User: I have a nanobody designed against MlaB, a lipid asymmetry maintenance protein from Enterobacteriaceae. How does it sit?

Target: MSASLRWARQGETLNLEGVLEEQTLRPLWDARAEVSRDLRYIALQGLERVDTAGLALLVHLVALASSSGQSVTISGVSPSLQTLARLYNLPSGAFPTDGL

Starting binder: QVQLQESGGGLVQPGSSLRLSCAASGFGFDLLVLHWVRQAPGKGPEWVSIINWFGGYTNYATSVKGRFSISRDNPSKTLYLQMNSLRPEDSAVYYCARESRSAGYSGPLDLDDYYRGQGTQVTVSS

Predicted structure:
Amino acid sequence: MSASLRWARQGETLNLEGVLEEQTLRPLWDARAEVSRDLRYIALQGLERVDTAGLALLVHLVALASSSGQSVTISGVSPSLQTLARLYNLPSGAFPTDGL
Amino acid sequence: QVQLQESGGGLVQPGSSLRLSCAASGFGFDLLVLHWVRQAPGKGPEWVSIINWFGGYTNYATSVKGRFSISRDNPSKTLYLQMNSLRPEDSAVYYCARESRSAGYSGPLDLDDYYRGQGTQVTVSS
Repeated sequence: MSASLRWARQGETLNLEGVLEEQTLRPLWDARAEVSRDLRYIALQGLERVDTAGLALLVHLVALASSSGQSVTISGVSPSLQTLARLYNLPSGAFPTDGL
Repeated sequence: QVQLQESGGGLVQPGSSLRLSCAASGFGFDLLVLHWVRQAPGKGPEWVSIINWFGGYTNYATSVKGRFSISRDNPSKTLYLQMNSLRPEDSAVYYCARESRSAGYSGPLDLDDYYRGQGTQVTVSS
């Protein structure tokens, strides 16, 4: 019914589930500094939908983690999310997928 | 959610410059891909320019490329369009806009595909 976003840290991995869109993402946005601490992996296998605001949030998380010296890898990227990332011609490192 | 308000338009002579501003309020400016779109009287809407969240990607309609420059300042929640070498055909209402749906759409331009402000009039006439 109502769309929702859920997330959890397990060690150096952030797992996202549900809907990552403008209307659902604010709690994660507000927590972004904490969520990005020592972050190495973002797992998107549990995401059902992502919009352009959701993609922007992922890019921000990578940037925050990178500013503290972390190298982040994003896994479980859907075809629609890959299309969004290509549309915006994101530079190498802004949306770092490993192809897994 | 985000509200957008354009300003900076006016009546100018050909060859002049103007800088349009778009003030945002509400949550989420840092998360928006933003556009400038314009509409002249009696004509369909025309996409002008795009900028991504950090300003690292920009692009322009062929008709304005080389003359117009899009920029943003995320701390002040403001989008800009610097318009140089203005021509009479640049006369239009200019809107700052965000997309109302996922990117990748390539159909005919429709203002209903954007959330936008009230617009600011630019008139280029001698």

Reply: The structures and binding outcomes here are all computed, not measured. Numbering runs sequentially along each chain, without an antibody scheme.

In the binder's CDR1 loop, F27, D30 and L31 gather around target W29 on a helical surface. V33 and the CDR2 residues W53 and Y57 meet target Y88, while F54 rests against target V59 and H60. In CDR3, R98 forms a salt bridge with target E22.

User: Suppose I change the binder's V to Y at position 33 and W to V at position 53. What happens to binding?

Reply: Predicted binding decreases sharply. V33 and W53 both touch target Y88, with W53 also covering target L55, A56 and L90. The mutant has no reliable pose, and neither edit can be singled out. The start remains the current lead.

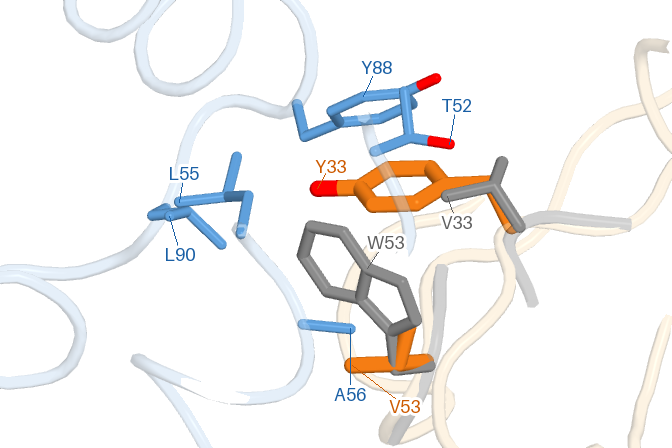
V to Y at position 33 and W to V at position 53, overlaid on the starting pose, with old side chains gray, new ones orange and target residues, including L55 and Y88, blue. Dashes in these pictures mark polar contacts in a single prediction; some don't hold up in repeat predictions, and the text doesn't count them.

User: What consequence do L to I at position 32 and F to D at position 54 have?

Reply: Modelled binding becomes stronger, and both edits enter the current lead. Position 32 has no lasting contact either way. D54 gives up the phenylalanine's contacts with target V59 and H60, while binder W53 now reaches V59. That may explain the gain, though the edits are not separated.

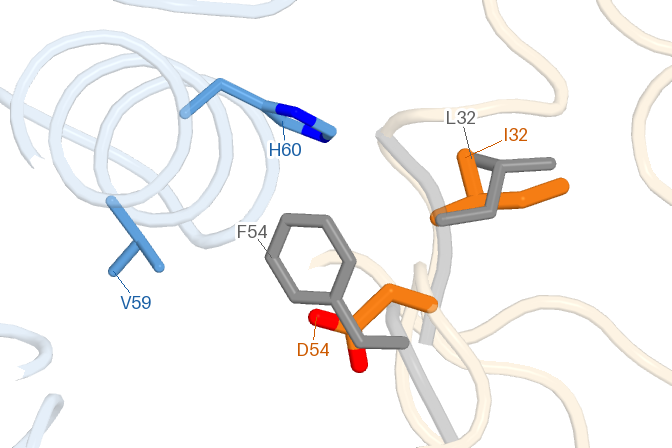
L to I at position 32 and F to D at position 54, with target V59 and H60.

User: Would you estimate that V to M at position 33 with A to Y at position 103 strengthens, weakens or preserves binding?

Reply: Weakens it greatly, by this estimate. In the current lead, V33 touches target T52 and Y88, and A103 nestles against target V50, S80 and L84, pairing backbones with V50. Larger residues may not fit, but the mutant cannot be placed with confidence.

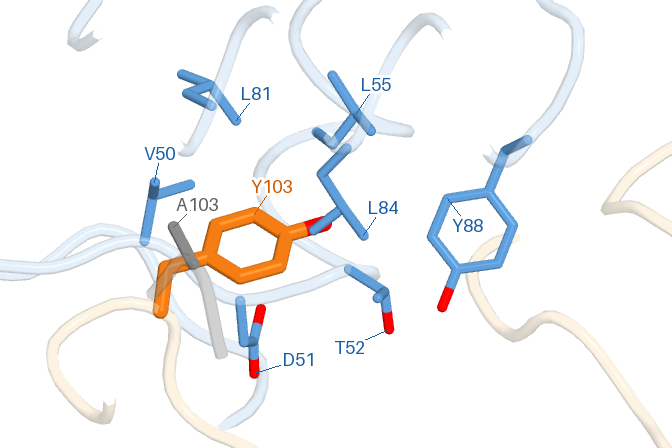
A to Y at position 103, with target V50, L81 and L84.

User: Is binding lost with W to Y at position 53 and R to F at position 101?

Reply: Yes, predicted binding declines steeply. W53 spans a largely hydrophobic target patch including L55, V59 and Y88. R101 hydrogen-bonds through its backbone to target T52 and lies against target L84 and L87. No dependable pose emerges to show which edit matters more.

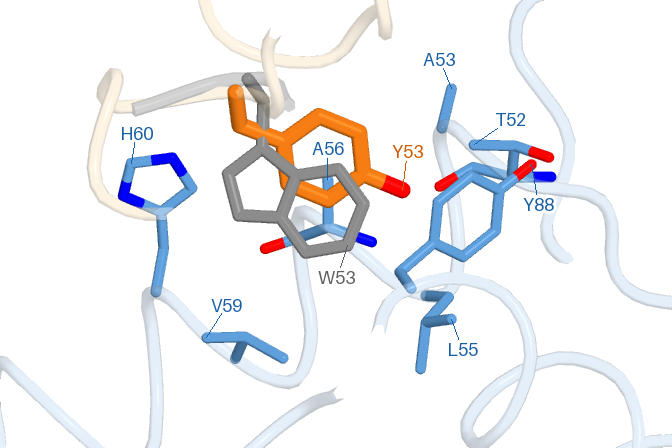
W to Y at position 53, overlaid on the earlier pose near target L55, V59 and Y88.

User: What's the likely effect of F to M at position 27 and Y to L at position 57?

Reply: Likely a large loss in binding. F27 lies against target L25, R26 and W29, and Y57 against target Y88 and N89. Removing both rings may loosen two patches at once, although the mutant's placement is uncertain.

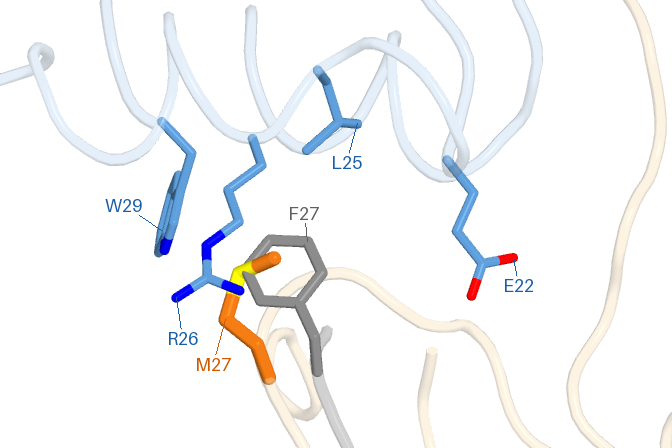
F to M at position 27, with target L25, R26 and W29.

User: What happens if I introduce R to N at position 98 and A to V at position 103?

Reply: Computed binding decreases. The short, neutral N98 only grazes target E22, losing the salt bridge, and V103 keeps none of alanine's steady contacts with target V50, S80 and L84. Either loss could be responsible.

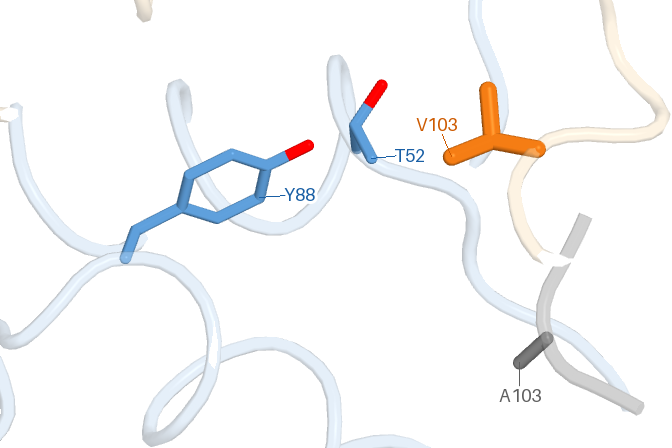
A to V at position 103, with the earlier binder overlaid on the new pose and target T52 and Y88 shown.

User: How do D to S at position 30 and L to I at position 31 affect binding?

Reply: Binding is predicted to weaken. D30 rests on target W29 and bonds through its backbone to target H60, whereas S30 merely brushes W29. I31 keeps leucine's contacts with target L25, W29 and A56 but misses A53 and L57, perhaps because it branches closer to the backbone.

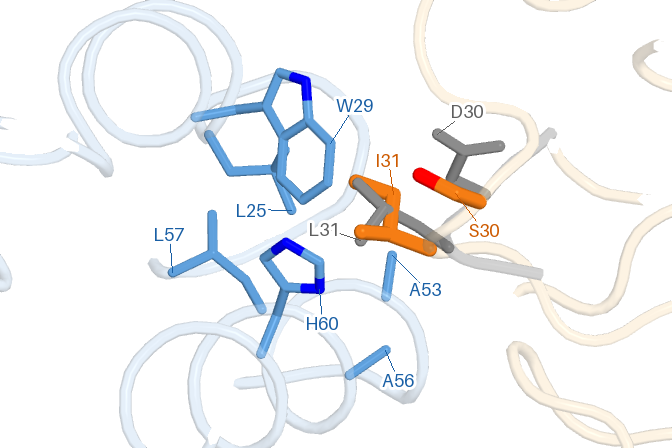
D to S at position 30 and L to I at position 31, with target W29, L57 and H60.

User: What's your best estimate for S to I at position 100?

Reply: It strengthens binding greatly, by this estimate, and joins the current lead. Serine only skims target E22, D51 and T52, while isoleucine packs against E22 and D51. Binder N52 also gains a hydrogen bond to the backbone of target Y88. The larger side chain probably fills a gap, since even acidic residues offer carbon atoms to pack against.

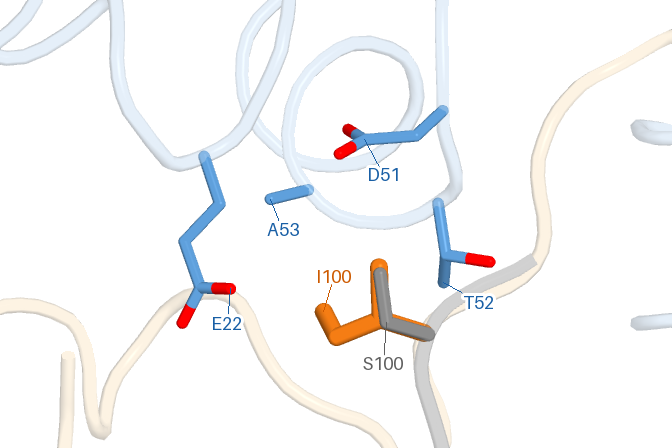
S to I at position 100, with target E22, D51 and T52.

User: Is binding lost with D to Y at position 30?

Reply: Yes, modelled binding declines sharply. Tyrosine keeps both the packing against target W29 and the backbone hydrogen bond to target H60, so the contacts don't explain the drop.

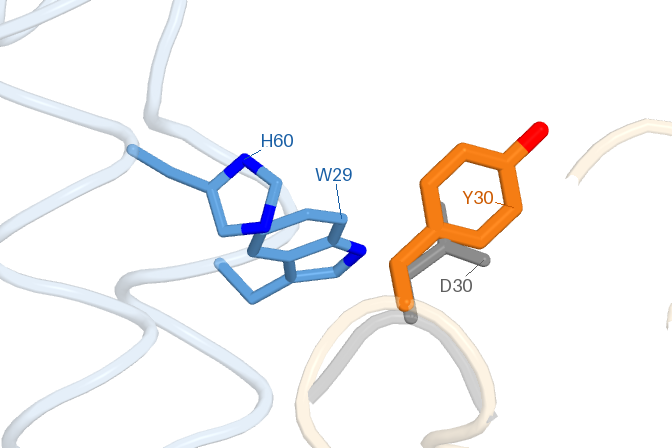
D to Y at position 30, with target W29 and H60.

User: What's the likely effect of V to R at position 33 and W to Y at position 53?

Reply: Likely a large loss. V33 and W53 share target Y88 in the current lead, and the mutant finds no convincing pose. A long, charged side chain and a smaller ring plausibly suit that hydrophobic surface poorly.

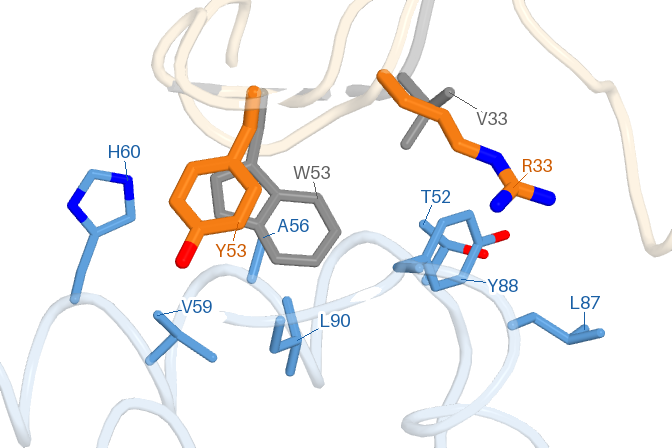
V to R at position 33 and W to Y at position 53, overlaid on the earlier pose near target T52, V59 and Y88.

User: Say I introduce I to R at position 100. What happens?

Reply: Expected binding decreases greatly. Arginine might seem a natural partner for target E22 and D51, yet it holds neither of these isoleucine contacts. Binder N52 loses its bond to target Y88 and binder A103 leaves target L84, although binder Y57 picks up Y88. Fit appears to matter more than charge here.

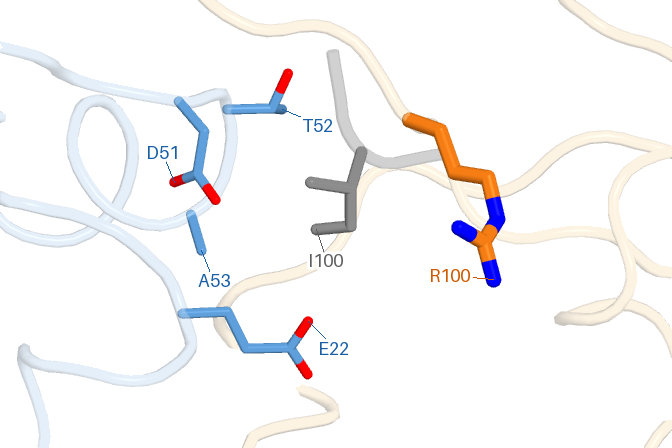
I to R at position 100, with target E22 and D51.

User: What consequence do F to W at position 27 and G to I at position 28 have?

Reply: Predicted binding becomes stronger, and the current lead takes both edits. W27 leaves the phenylalanine's patch to touch and hydrogen-bond with target E22, plausibly through its ring NH. Where glycine has no steady contact, I28 takes over target R26 and W29. This division of labor may outweigh the loss of binder D30's bond to target H60, but the credit belongs to the pair.

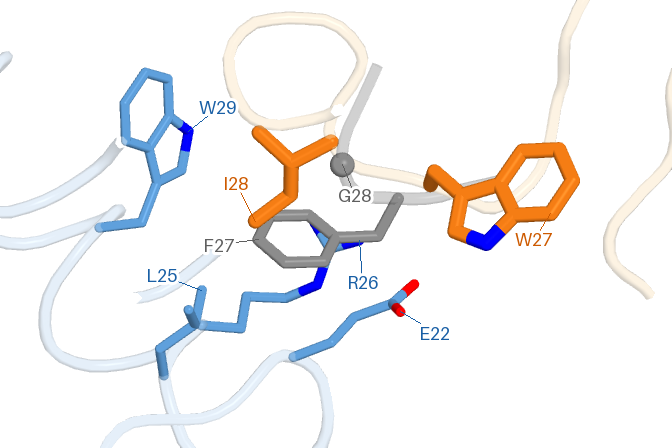
F to W at position 27 and G to I at position 28, with target E22, R26 and W29.

User: Does E to N at position 99 strengthen, weaken or preserve binding?

Reply: Weakens it, by this estimate. E99 touches and hydrogen-bonds with target Y88, and the shorter asparagine apparently cannot reach. Binder R101 also loses its bonds to target T52, and binder Y57 its contact with target N89, suggesting that E99 helps position the loop.

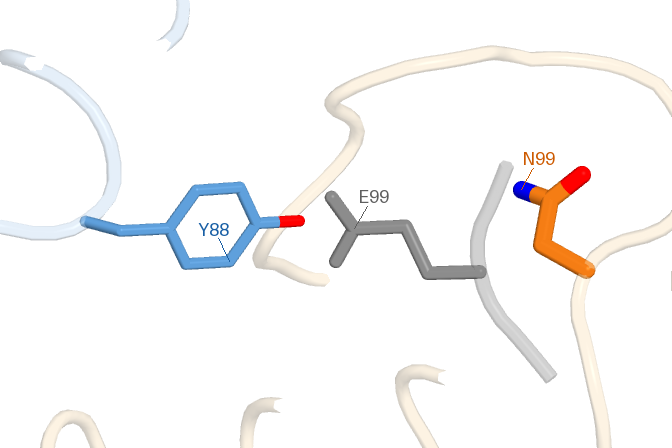
E to N at position 99, with target Y88.

User: Is binding lost with G to V at position 26 and L to I at position 31?

Reply: Yes, computed binding declines heavily. V26 loses glycine's faint contact with target R26, and I31 again misses target L57. Binder W27 gives up its bond to target E22 and replaces binder I28 against target R26 and W29. Either edit could drive that rearrangement.

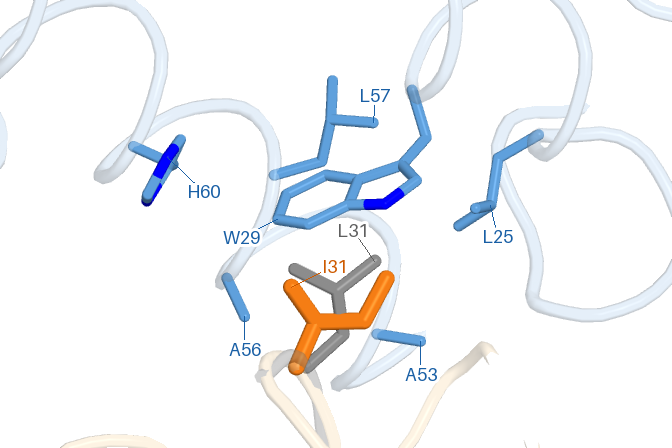
L to I at position 31, with target L25, W29 and L57.

User: What's the likely effect of L to A at position 31 alone?

Reply: Likely a large loss in binding. Alanine still touches target W29 and A53 but falls short of L25, A56 and L57, and binder W27 loses its bond to target E22. Leucine's length seems necessary to fill this hydrophobic hollow.

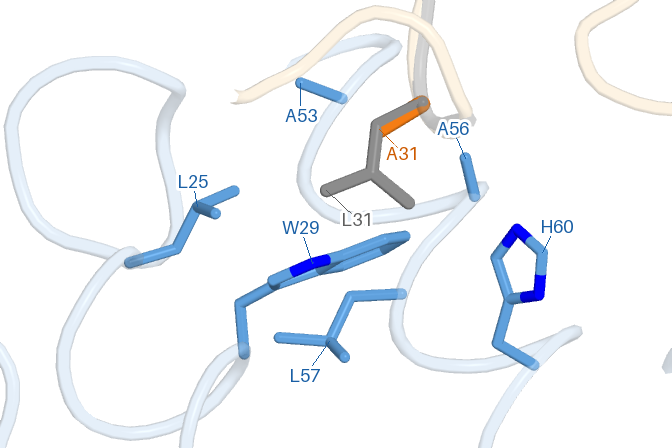
L to A at position 31, with target L25, W29, A56 and L57.

User: What happens with R to W at position 98?

Reply: Predicted binding decreases sharply. Tryptophan cannot replace the salt bridge to target E22 and finds no stable contact. Binder W27 also loses its bond to E22, taking I28's place on target R26 and W29. Arginine's charge and reach may help organize this corner.

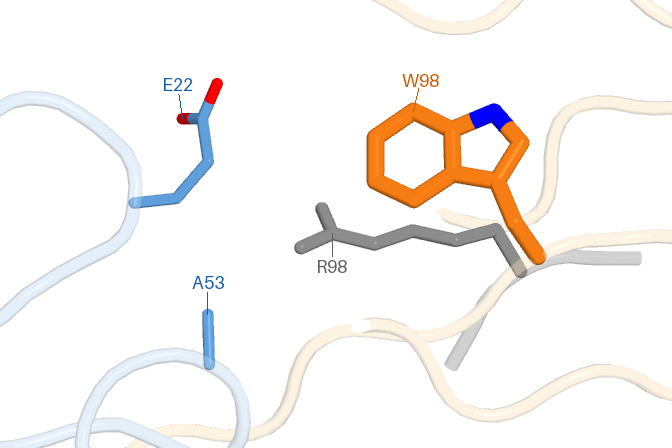
R to W at position 98, with target E22 and A53.

User: What follows from L to W at position 31 and W to M at position 53?

Reply: Modelled binding becomes much weaker. Tryptophan may overfill the hollow that L31 occupies between target W29 and L57, while methionine lacks the broad ring that W53 lays across target L55, V59 and Y88. With no trustworthy pose, both explanations stay tentative.

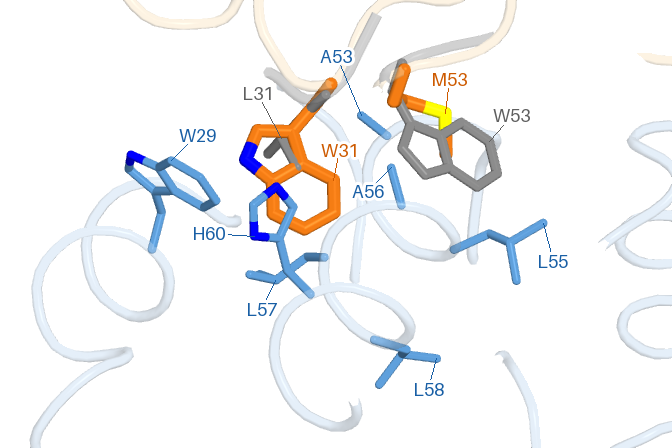
L to W at position 31 and W to M at position 53, overlaid on the earlier pose near target W29, L55 and L57.

User: Do S to H at position 102 and G to L at position 104 strengthen, weaken or preserve binding?

Reply: They weaken it greatly, by this estimate. S102 lightly brushes target E21, V50 and D51, as G104 does target S80, and neither replacement holds a contact. Binder E99 also leaves target Y88, and binder W53 leaves target V59. The added bulk may unseat the loop.

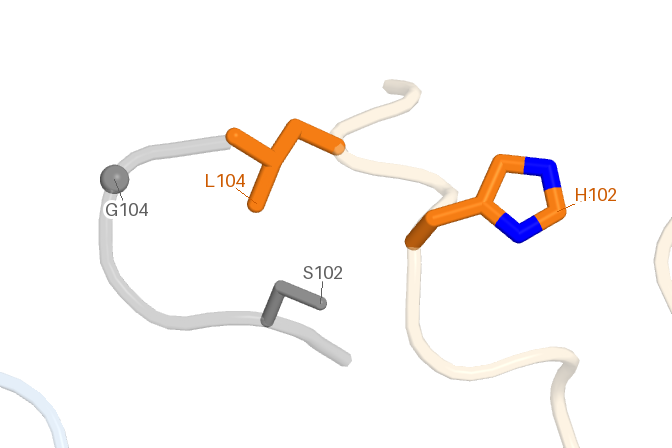
S to H at position 102 and G to L at position 104, with the earlier binder overlaid on the new pose and no target residue near enough to draw.

User: Is binding lost with W to D at position 53 and A to S at position 103?

Reply: Yes, predicted binding declines steeply. A small, charged aspartate is probably a poor match for the hydrophobic patch under W53, and serine adds a polar group where A103 meets target V50 and L84. The mutant's pose is unresolved, and the two effects cannot be separated.

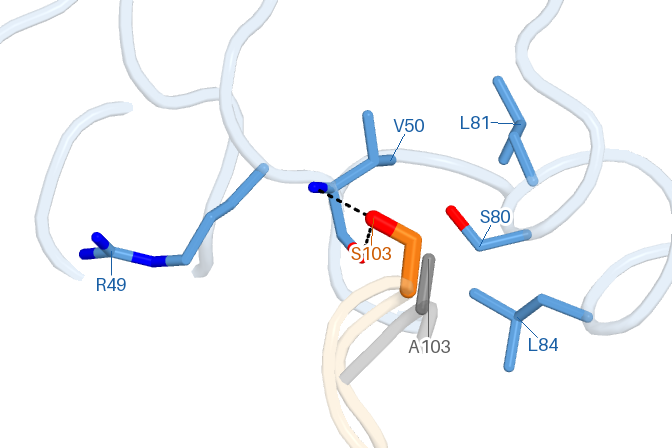
A to S at position 103, with target V50, S80 and L84.

User: Which design ranks best overall?

Reply: The current lead, which carries F to W at position 27, G to I at position 28, L to I at position 32, F to D at position 54 and S to I at position 100. Its predicted binding is far better than the start's, and its interface is modelled with confidence.

Best binder: QVQLQESGGGLVQPGSSLRLSCAASGWIFDLIVLHWVRQAPGKGPEWVSIINWDGGYTNYATSVKGRFSISRDNPSKTLYLQMNSLRPEDSAVYYCAREIRSAGYSGPLDLDDYYRGQGTQVTVSS

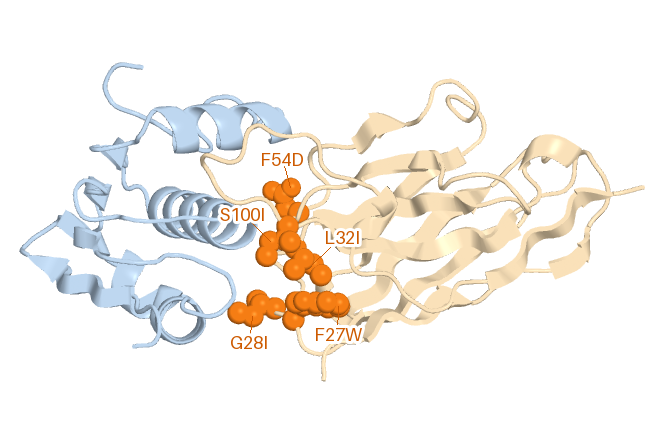
The whole final complex, with the target pale blue, the binder pale orange and the side chains that differ from the start as orange spheres.

User: What does this target want from a binder?

Reply: The predictions favor two well-fitted hydrophobic anchors: leucine at binder position 31, beside target W29, and tryptophan at 53, beside target L55 and Y88, with a compact valine at 33. Binder W27 and I28 work as a pair across target E22, R26 and W29.

In CDR3, they favor arginine at 98 for target E22, glutamate at 99 for target Y88 and isoleucine at 100 against target D51. Binder R101 and A103 pair backbones with target T52 and V50 while their side chains meet target L84.

They argue against shrinking or reshaping either anchor, and against tyrosine at 30, tryptophan at 98, asparagine at 99 or arginine at 100. Extra bulk at 33 or at 102 through 104 also looks best avoided, though the evidence there, as at 53, comes only from paired edits.